Student: The target is a DUF6922 domain-containing protein from the Parcubacteria group. Its site mixes greasy leucines and isoleucines with charged side chains, so a binder must cover the former without stranding the latter.

Target sequence: MKRKTMVSKKQLPEIFRPFLWWAKWGDLDVEVDKEDIIVSAVNEGSLSHWRWLIGMYGKDTIRKVLENRLASEFHPESRSLAKAIFSLSGFRHARESIH

Starting minibinder: LSRRTRILYAIQAKALQLALEKGLIKDVDEPPEGWEKVDQLMKAAGPGMPIEKAVELVREQMEKLGLSPEDIERLAAEFKRALEAAQ

A model of the two together, with the target as the first chain:
Amino acid sequence: MKRKTMVSKKQLPEIFRPFLWWAKWGDLDVEVDKEDIIVSAVNEGSLSHWRWLIGMYGKDTIRKVLENRLASEFHPESRSLAKAIFSLSGFRHARESIH
Amino acid sequence: LSRRTRILYAIQAKALQLALEKGLIKDVDEPPEGWEKVDQLMKAAGPGMPIEKAVELVREQMEKLGLSPEDIERLAAEFKRALEAAQ
Repeated sequence: MKRKTMVSKKQLPEIFRPFLWWAKWGDLDVEVDKEDIIVSAVNEGSLSHWRWLIGMYGKDTIRKVLENRLASEFHPESRSLAKAIFSLSGFRHARESIH
Repeated sequence: LSRRTRILYAIQAKALQLALEKGLIKDVDEPPEGWEKVDQLMKAAGPGMPIEKAVELVREQMEKLGLSPEDIERLAAEFKRALEAAQ
């Protein structure tokens, strides 16, 4: 008898589908793909998506994920709002001439 | 993410950051409901919403944050200019 795994696996609401074009919708897993889902939704989603993320992962998880991502991965406007809403200390920056 | 939504997000970020810096709010626990409602209204009306109406809605949210009249008008003017440029 196989043991049950992922019995309580949650599914992404369909409202996420339009901006997760990089993935096969049926293959997305809210825990395995957590970082990619967070980054995509913060960058392309609405505030309703952000509210769902908070309910699913919690602000601390979202903050840690975002703080380890490059600022250039995000629209400037999304980046600025995320800093306020998720209490980020900042995003990472590519190693470039800072001068 | 639509251009109008990006413009709205930019001004919301500035308003929230300013309110936090001035101690007018303690933190932001979740996306503020009023700002989400403004986004929904702007999306539903699309180009049919006059810019002046959008600015009024945003001004009301900034007033609820407790921002000074001077700060509100400065940010509202920035928002209006960005929307005009995006037409």

How does this design approach the problem?

Tutor: Every structure and outcome here is computed, with nothing measured in a lab. I'll flag target residues as such; the rest are the binder's.

L1 lies against target E44 and H75. On helix 1, R6 forms a salt bridge with target E77, while Y9, Q12 and A13 cover target L81. In the loop, V28 and P31 meet target I85. Loop residue E30 and helix 2 residue E36 both pair with target R51. This is our first baseline, the best design so far, on which each mutant is built and against which it is judged.

Student: What does L1Y/E36I do?

Tutor: Predicted affinity decreases sharply. The mutant has no reliable pose, so its contacts are unknown. Isoleucine cannot reproduce E36's salt bridge to target R51 or its hydrogen bond to target S48, but the bulkier residue at position 1 could also contribute.

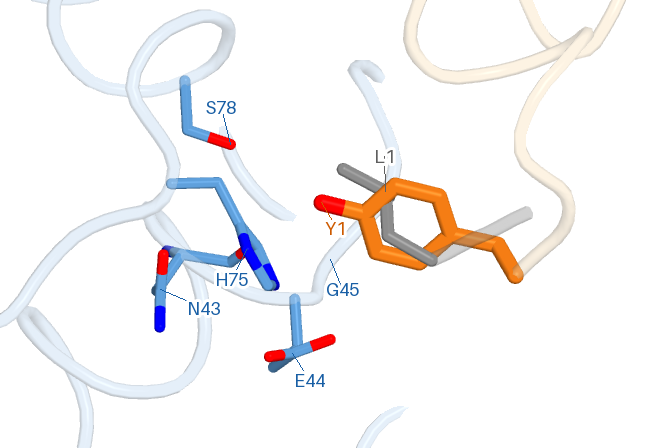
L1Y overlaid on the baseline pose near target N43, E44, G45, H75 and S78, with the old side chain gray, the new orange and target residues blue. Here and below, any dashes link polar atoms that lie close in one sampled model; only those that persist from model to model count as bonds in the text.

Student: And Y9H/Q40K?

Tutor: Predicted affinity increases, making this the baseline. H9 keeps target L81 but gives up tyrosine's other packing and its hydrogen bonds to the backbone of target G45 and L47. Position 40, on helix 2, only grazes target S48 either way. Meanwhile D39 gains packing and a backbone hydrogen bond at target L47. Perhaps the smaller ring lets helix 2 settle closer, though neither mutation can be credited alone.

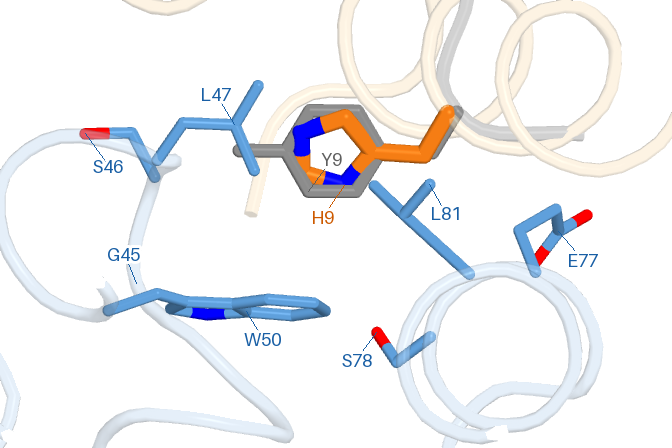
Y9H beside target G45, S46, L47, W50, E77, S78 and L81.

Student: How does V28E/E36S fare?

Tutor: There is a large decrease in predicted affinity, with no trustworthy pose. V28E puts a charge where valine touches hydrophobic target I85, and E36S removes a partner of target R51. Either could be costly.

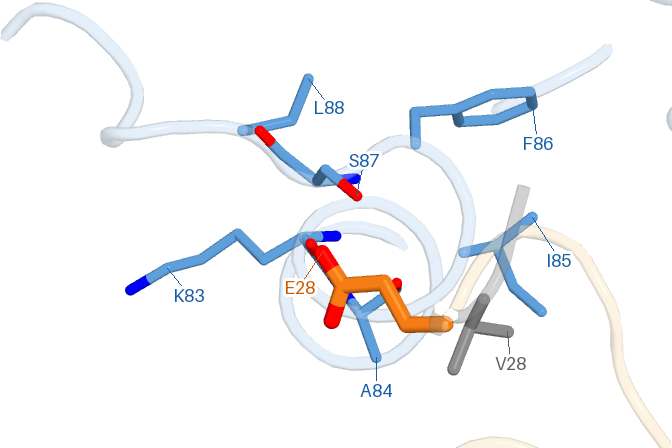
V28E overlaid on the baseline pose near target A84, I85 and F86.

Student: What about D39Q alone?

Tutor: Predicted affinity decreases steeply. D39 rests against target S46 and L47 and hydrogen-bonds to the latter's backbone. The mutant cannot be placed reliably, so I can only infer that a neutral amide is a poor substitute for the carboxylate.

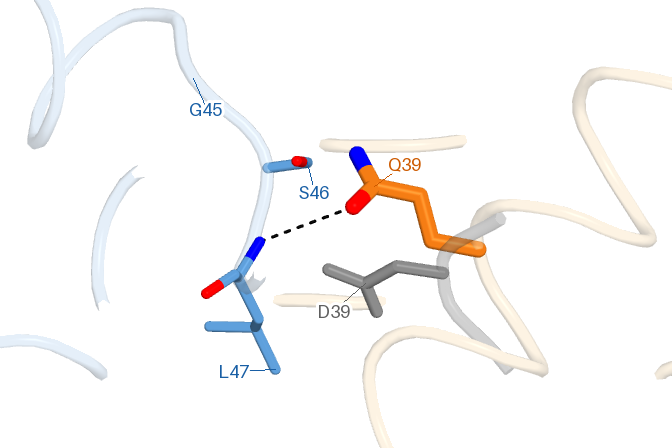
D39Q beside target G45, S46 and L47.

Student: What happens with P31E/E33D?

Tutor: Predicted affinity decreases greatly, and the pose is uncertain. P31 nestles among target L47, R51 and I85, whereas E33 on helix 2 merely brushes target R51. Losing proline's rigid, nonpolar ring seems the likelier cause, but the pair cannot prove it.

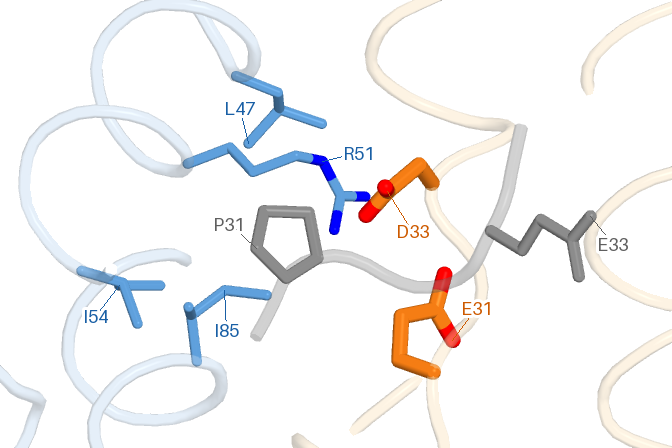
P31E/E33D overlaid on the baseline pose near target L47, R51, I54 and I85.

Student: And D29W/K40T?

Tutor: It brings a large decrease in predicted affinity and no dependable pose. Tryptophan cannot keep the salt bridge from loop residue D29 to target K59, while K40 has little contact to lose. Lost charge or added bulk may matter, without clearing K40T.

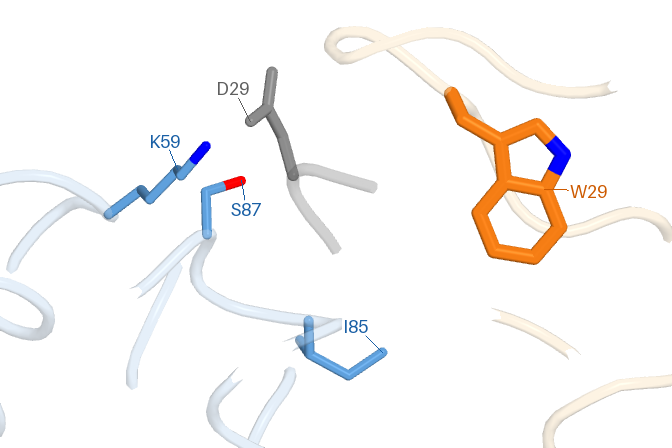
D29W overlaid on the baseline pose near target K59, I85 and S87.

Student: What comes of E36Y/K40H?

Tutor: Predicted affinity again decreases sharply, leaving the new contacts unresolved. Tyrosine lacks the charge that pairs E36 with target R51. That is a plausible cause, although the peripheral K40 changes too.

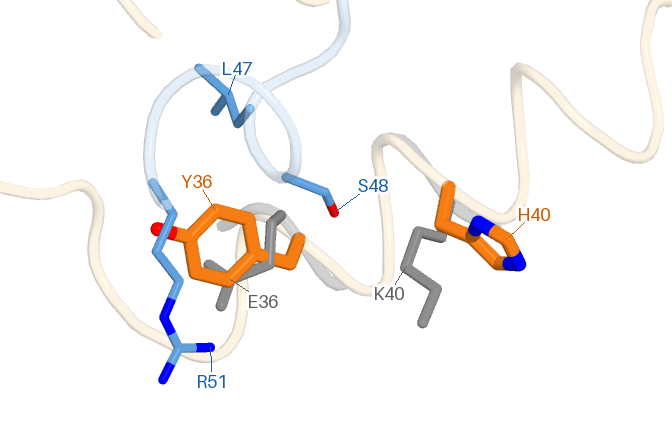
E36Y/K40H beside target L47, S48 and R51.

Student: How about R6K?

Tutor: Predicted affinity decreases. Lysine still lies against target H75 and E77, but the salt bridge to the latter disappears. Positive charge alone seems insufficient; arginine's reach and broad guanidinium group probably suit this spot better.

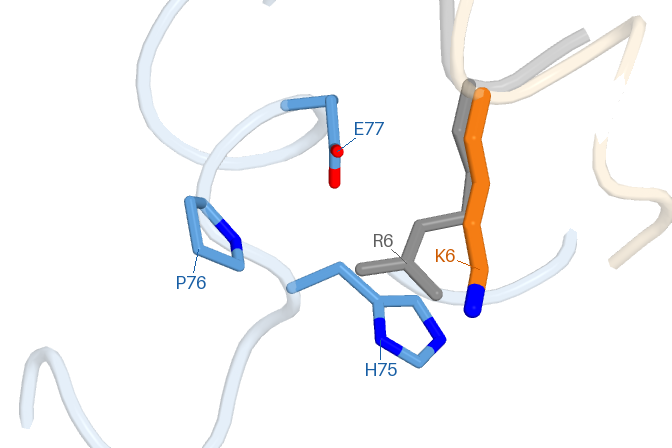
R6K beside target H75, P76 and E77.

Student: And R6Y/A13I?

Tutor: The decrease in predicted affinity is large, and no convincing pose emerges. Tyrosine cannot form R6's salt bridge, and branched isoleucine may crowd target S80 and L81 where alanine fits. Their effects cannot be separated here.

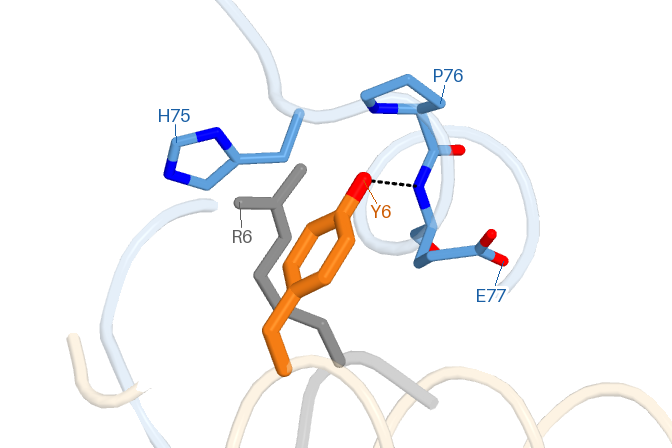
R6Y beside target H75, P76 and E77.

Student: What does W35F/D39E do?

Tutor: It increases predicted affinity, and both mutations join the baseline. On helix 2, F35 touches target L47 less than tryptophan does. E39 preserves aspartate's contacts with target S46 and L47, including the backbone hydrogen bond, and E36 gains a hydrogen bond to target S48. A smaller ring and longer acid may together seat the helix better. Glutamate is about glutamine's size, which suggests that D39Q suffers more from lost charge than added length.

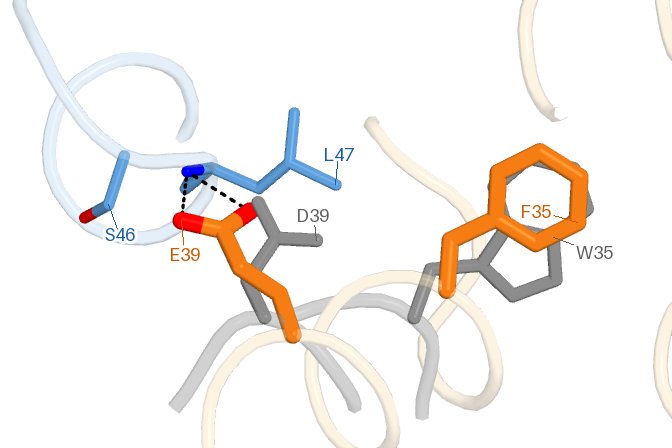
W35F/D39E beside target S46 and L47.

Student: What about F35Y?

Tutor: Predicted affinity decreases markedly. Either ring only skims target L47, though L16 on helix 1 loses its contact with target I85. The local contacts don't explain so large an effect; the hydroxyl might disturb the binder's own packing.

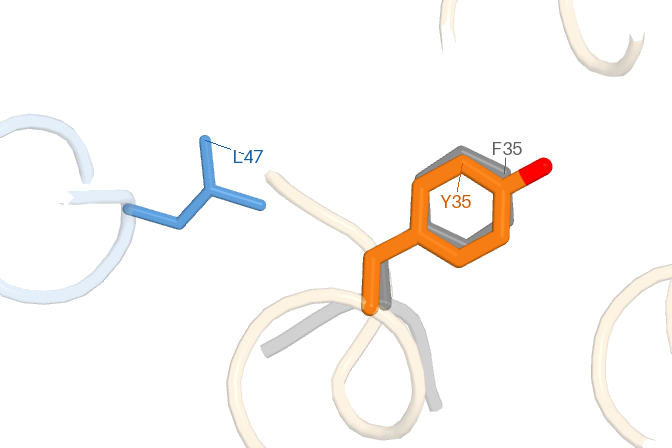
F35Y beside target L47.

Student: And Q12I?

Tutor: An increase in predicted affinity carries I12 into the baseline. Glutamine hardly reaches target L47 and L81, whereas isoleucine packs against target L81, and P31 picks up target W50. A nonpolar side chain probably complements this greasy patch better than an amide.

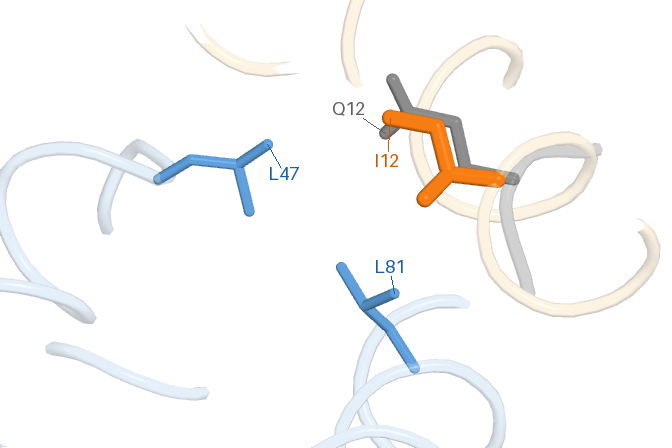
Q12I beside target L47 and L81.

Student: How does E33F/F35Y compare?

Tutor: Predicted affinity decreases. F33 makes fuller contact with target R51, but E30 loses its salt bridge there and K40 comes close to that like charge. P31 also loses target L47 and W50, while Y35 remains marginal to the interface. Since F35Y is unfavorable alone, F33 need not be to blame.

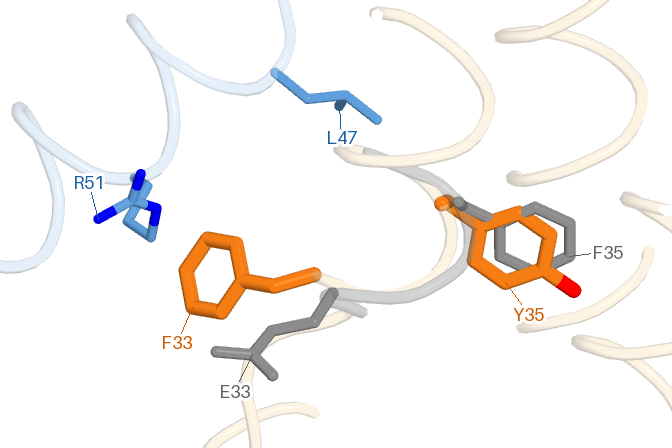
E33F/F35Y beside target L47 and R51.

Student: What happens with A13M?

Tutor: Predicted affinity decreases substantially. Methionine keeps target S80 and L81 and adds target A84, but distant contacts shift: R6 trades a hydrogen bond to target H75 for a salt bridge to target E77, and E39 stops packing against target L47. Extra bulk may nudge the whole binder out of place, so an added contact need not help.

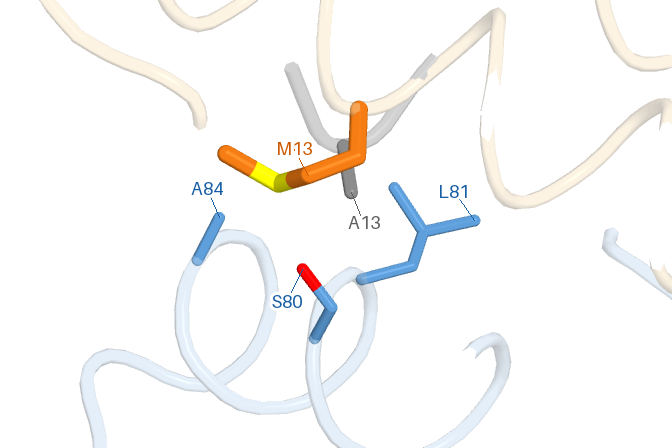
A13M beside target S80, L81 and A84.

Student: And E36H?

Tutor: This mutant decreases predicted affinity. Histidine retains the contacts with target L47 and S48 and even hydrogen-bonds to target R51, but the salt bridge is gone. As a single mutation, it is better evidence that negative charge matters here.

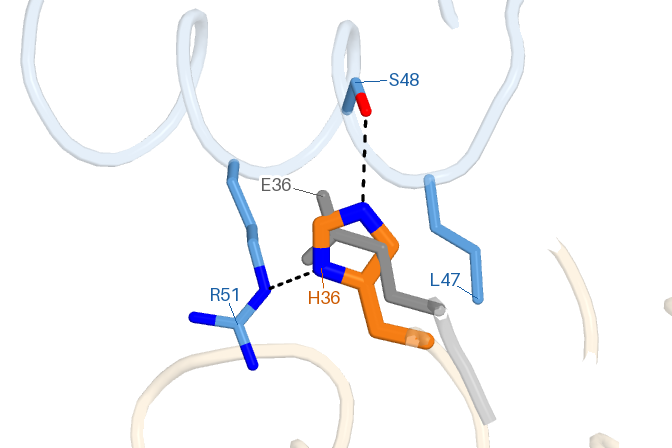
E36H beside target L47, S48 and R51.

Student: What does H9K/D27E give?

Tutor: Predicted affinity is about level, so the baseline stays. K9 keeps target L81 and adds hydrogen bonds to target S78 and the backbone of target N43 and G45. Loop position 27 makes no lasting contact either way. The cost of desolvating lysine, or P31's loss of target I85, may offset the new bonds.

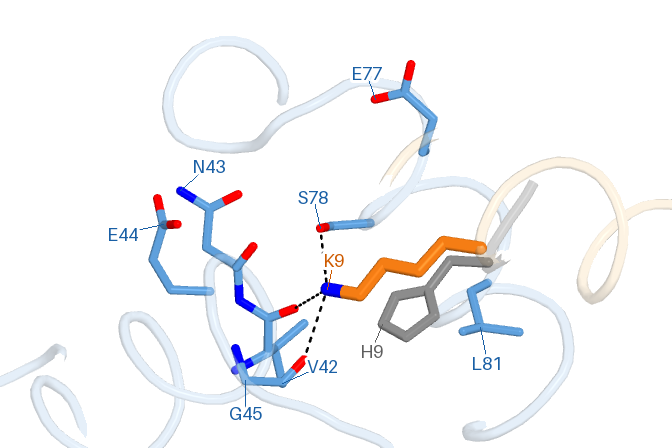
H9K beside target N43, G45, S78 and L81.

Student: How about D29N/K40E?

Tutor: Predicted affinity is essentially unchanged, and neither mutation is kept. In this baseline D29 only grazes target I54 and K59; N29 hydrogen-bonds to the latter. E40 has no steady contact, and E36 loses its hydrogen bond to target S48. These changes may cancel, and position 29 appears not to need a charge.

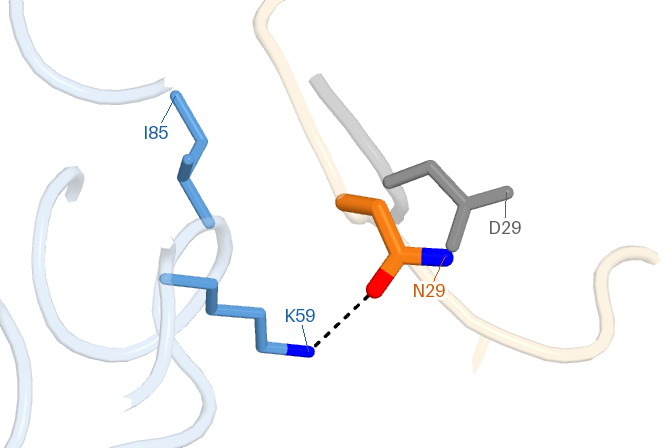
D29N beside target K59 and I85.

Student: And L1D?

Tutor: Predicted affinity holds roughly steady, and L1 stays. Aspartate loses leucine's packing and backbone hydrogen bond with target E44, and R6 loses its hydrogen bond to target H75. Those contacts apparently contribute little.

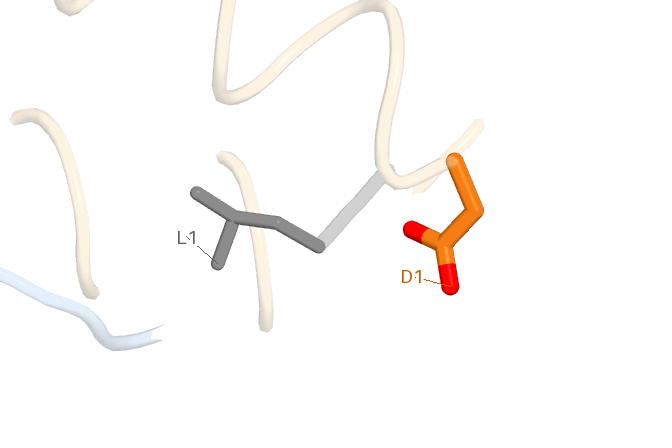
L1D, with the old binder overlaid on the new pose and no target residue near enough to draw.

Student: Which design is best overall?

Tutor: The one carrying Y9H/Q12I/W35F/D39E/Q40K, whose predicted affinity is far above the starting design's.

Final sequence: LSRRTRILHAIIAKALQLALEKGLIKDVDEPPEGFEKVEKLMKAAGPGMPIEKAVELVREQMEKLGLSPEDIERLAAEFKRALEAAQ

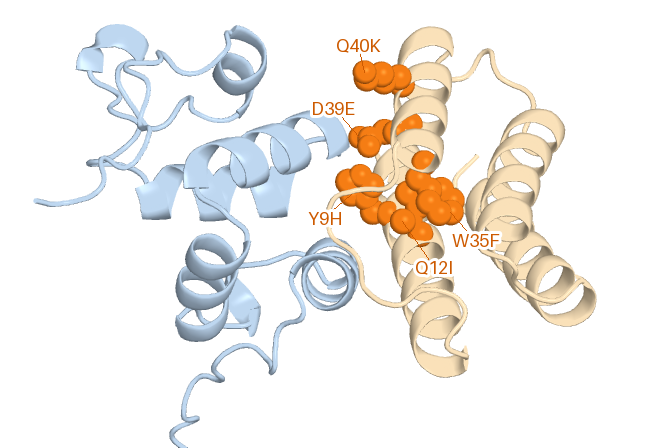
The final complex, with the target pale blue, the binder pale orange and side chains that differ from the start as orange spheres.

Student: So what does this target want from a binder?

Tutor: The predictions favor a snug nonpolar center: I12 and a small A13 against target L81, L16 and V28 against target I85, and P31 among target L47, W50, I54 and I85. Around it they favor acids, with E30 and E36 pairing with target R51 and E39 bonding to the backbone of target L47. Arginine is preferred at position 6, where it finally pairs with target E44 and lies against target H75 and E77. Some of these roles, including those of L16 and E30, rest on modelled contacts alone.

Positions 1, 9, 27, 29 and 40 tolerate some polar substitutions. The predictions argue against bulk at 13, tyrosine at 35, lysine at 6 and removing the acid at 36 or 39. On the weaker evidence of paired mutations, they also discourage acids at 28 and 31.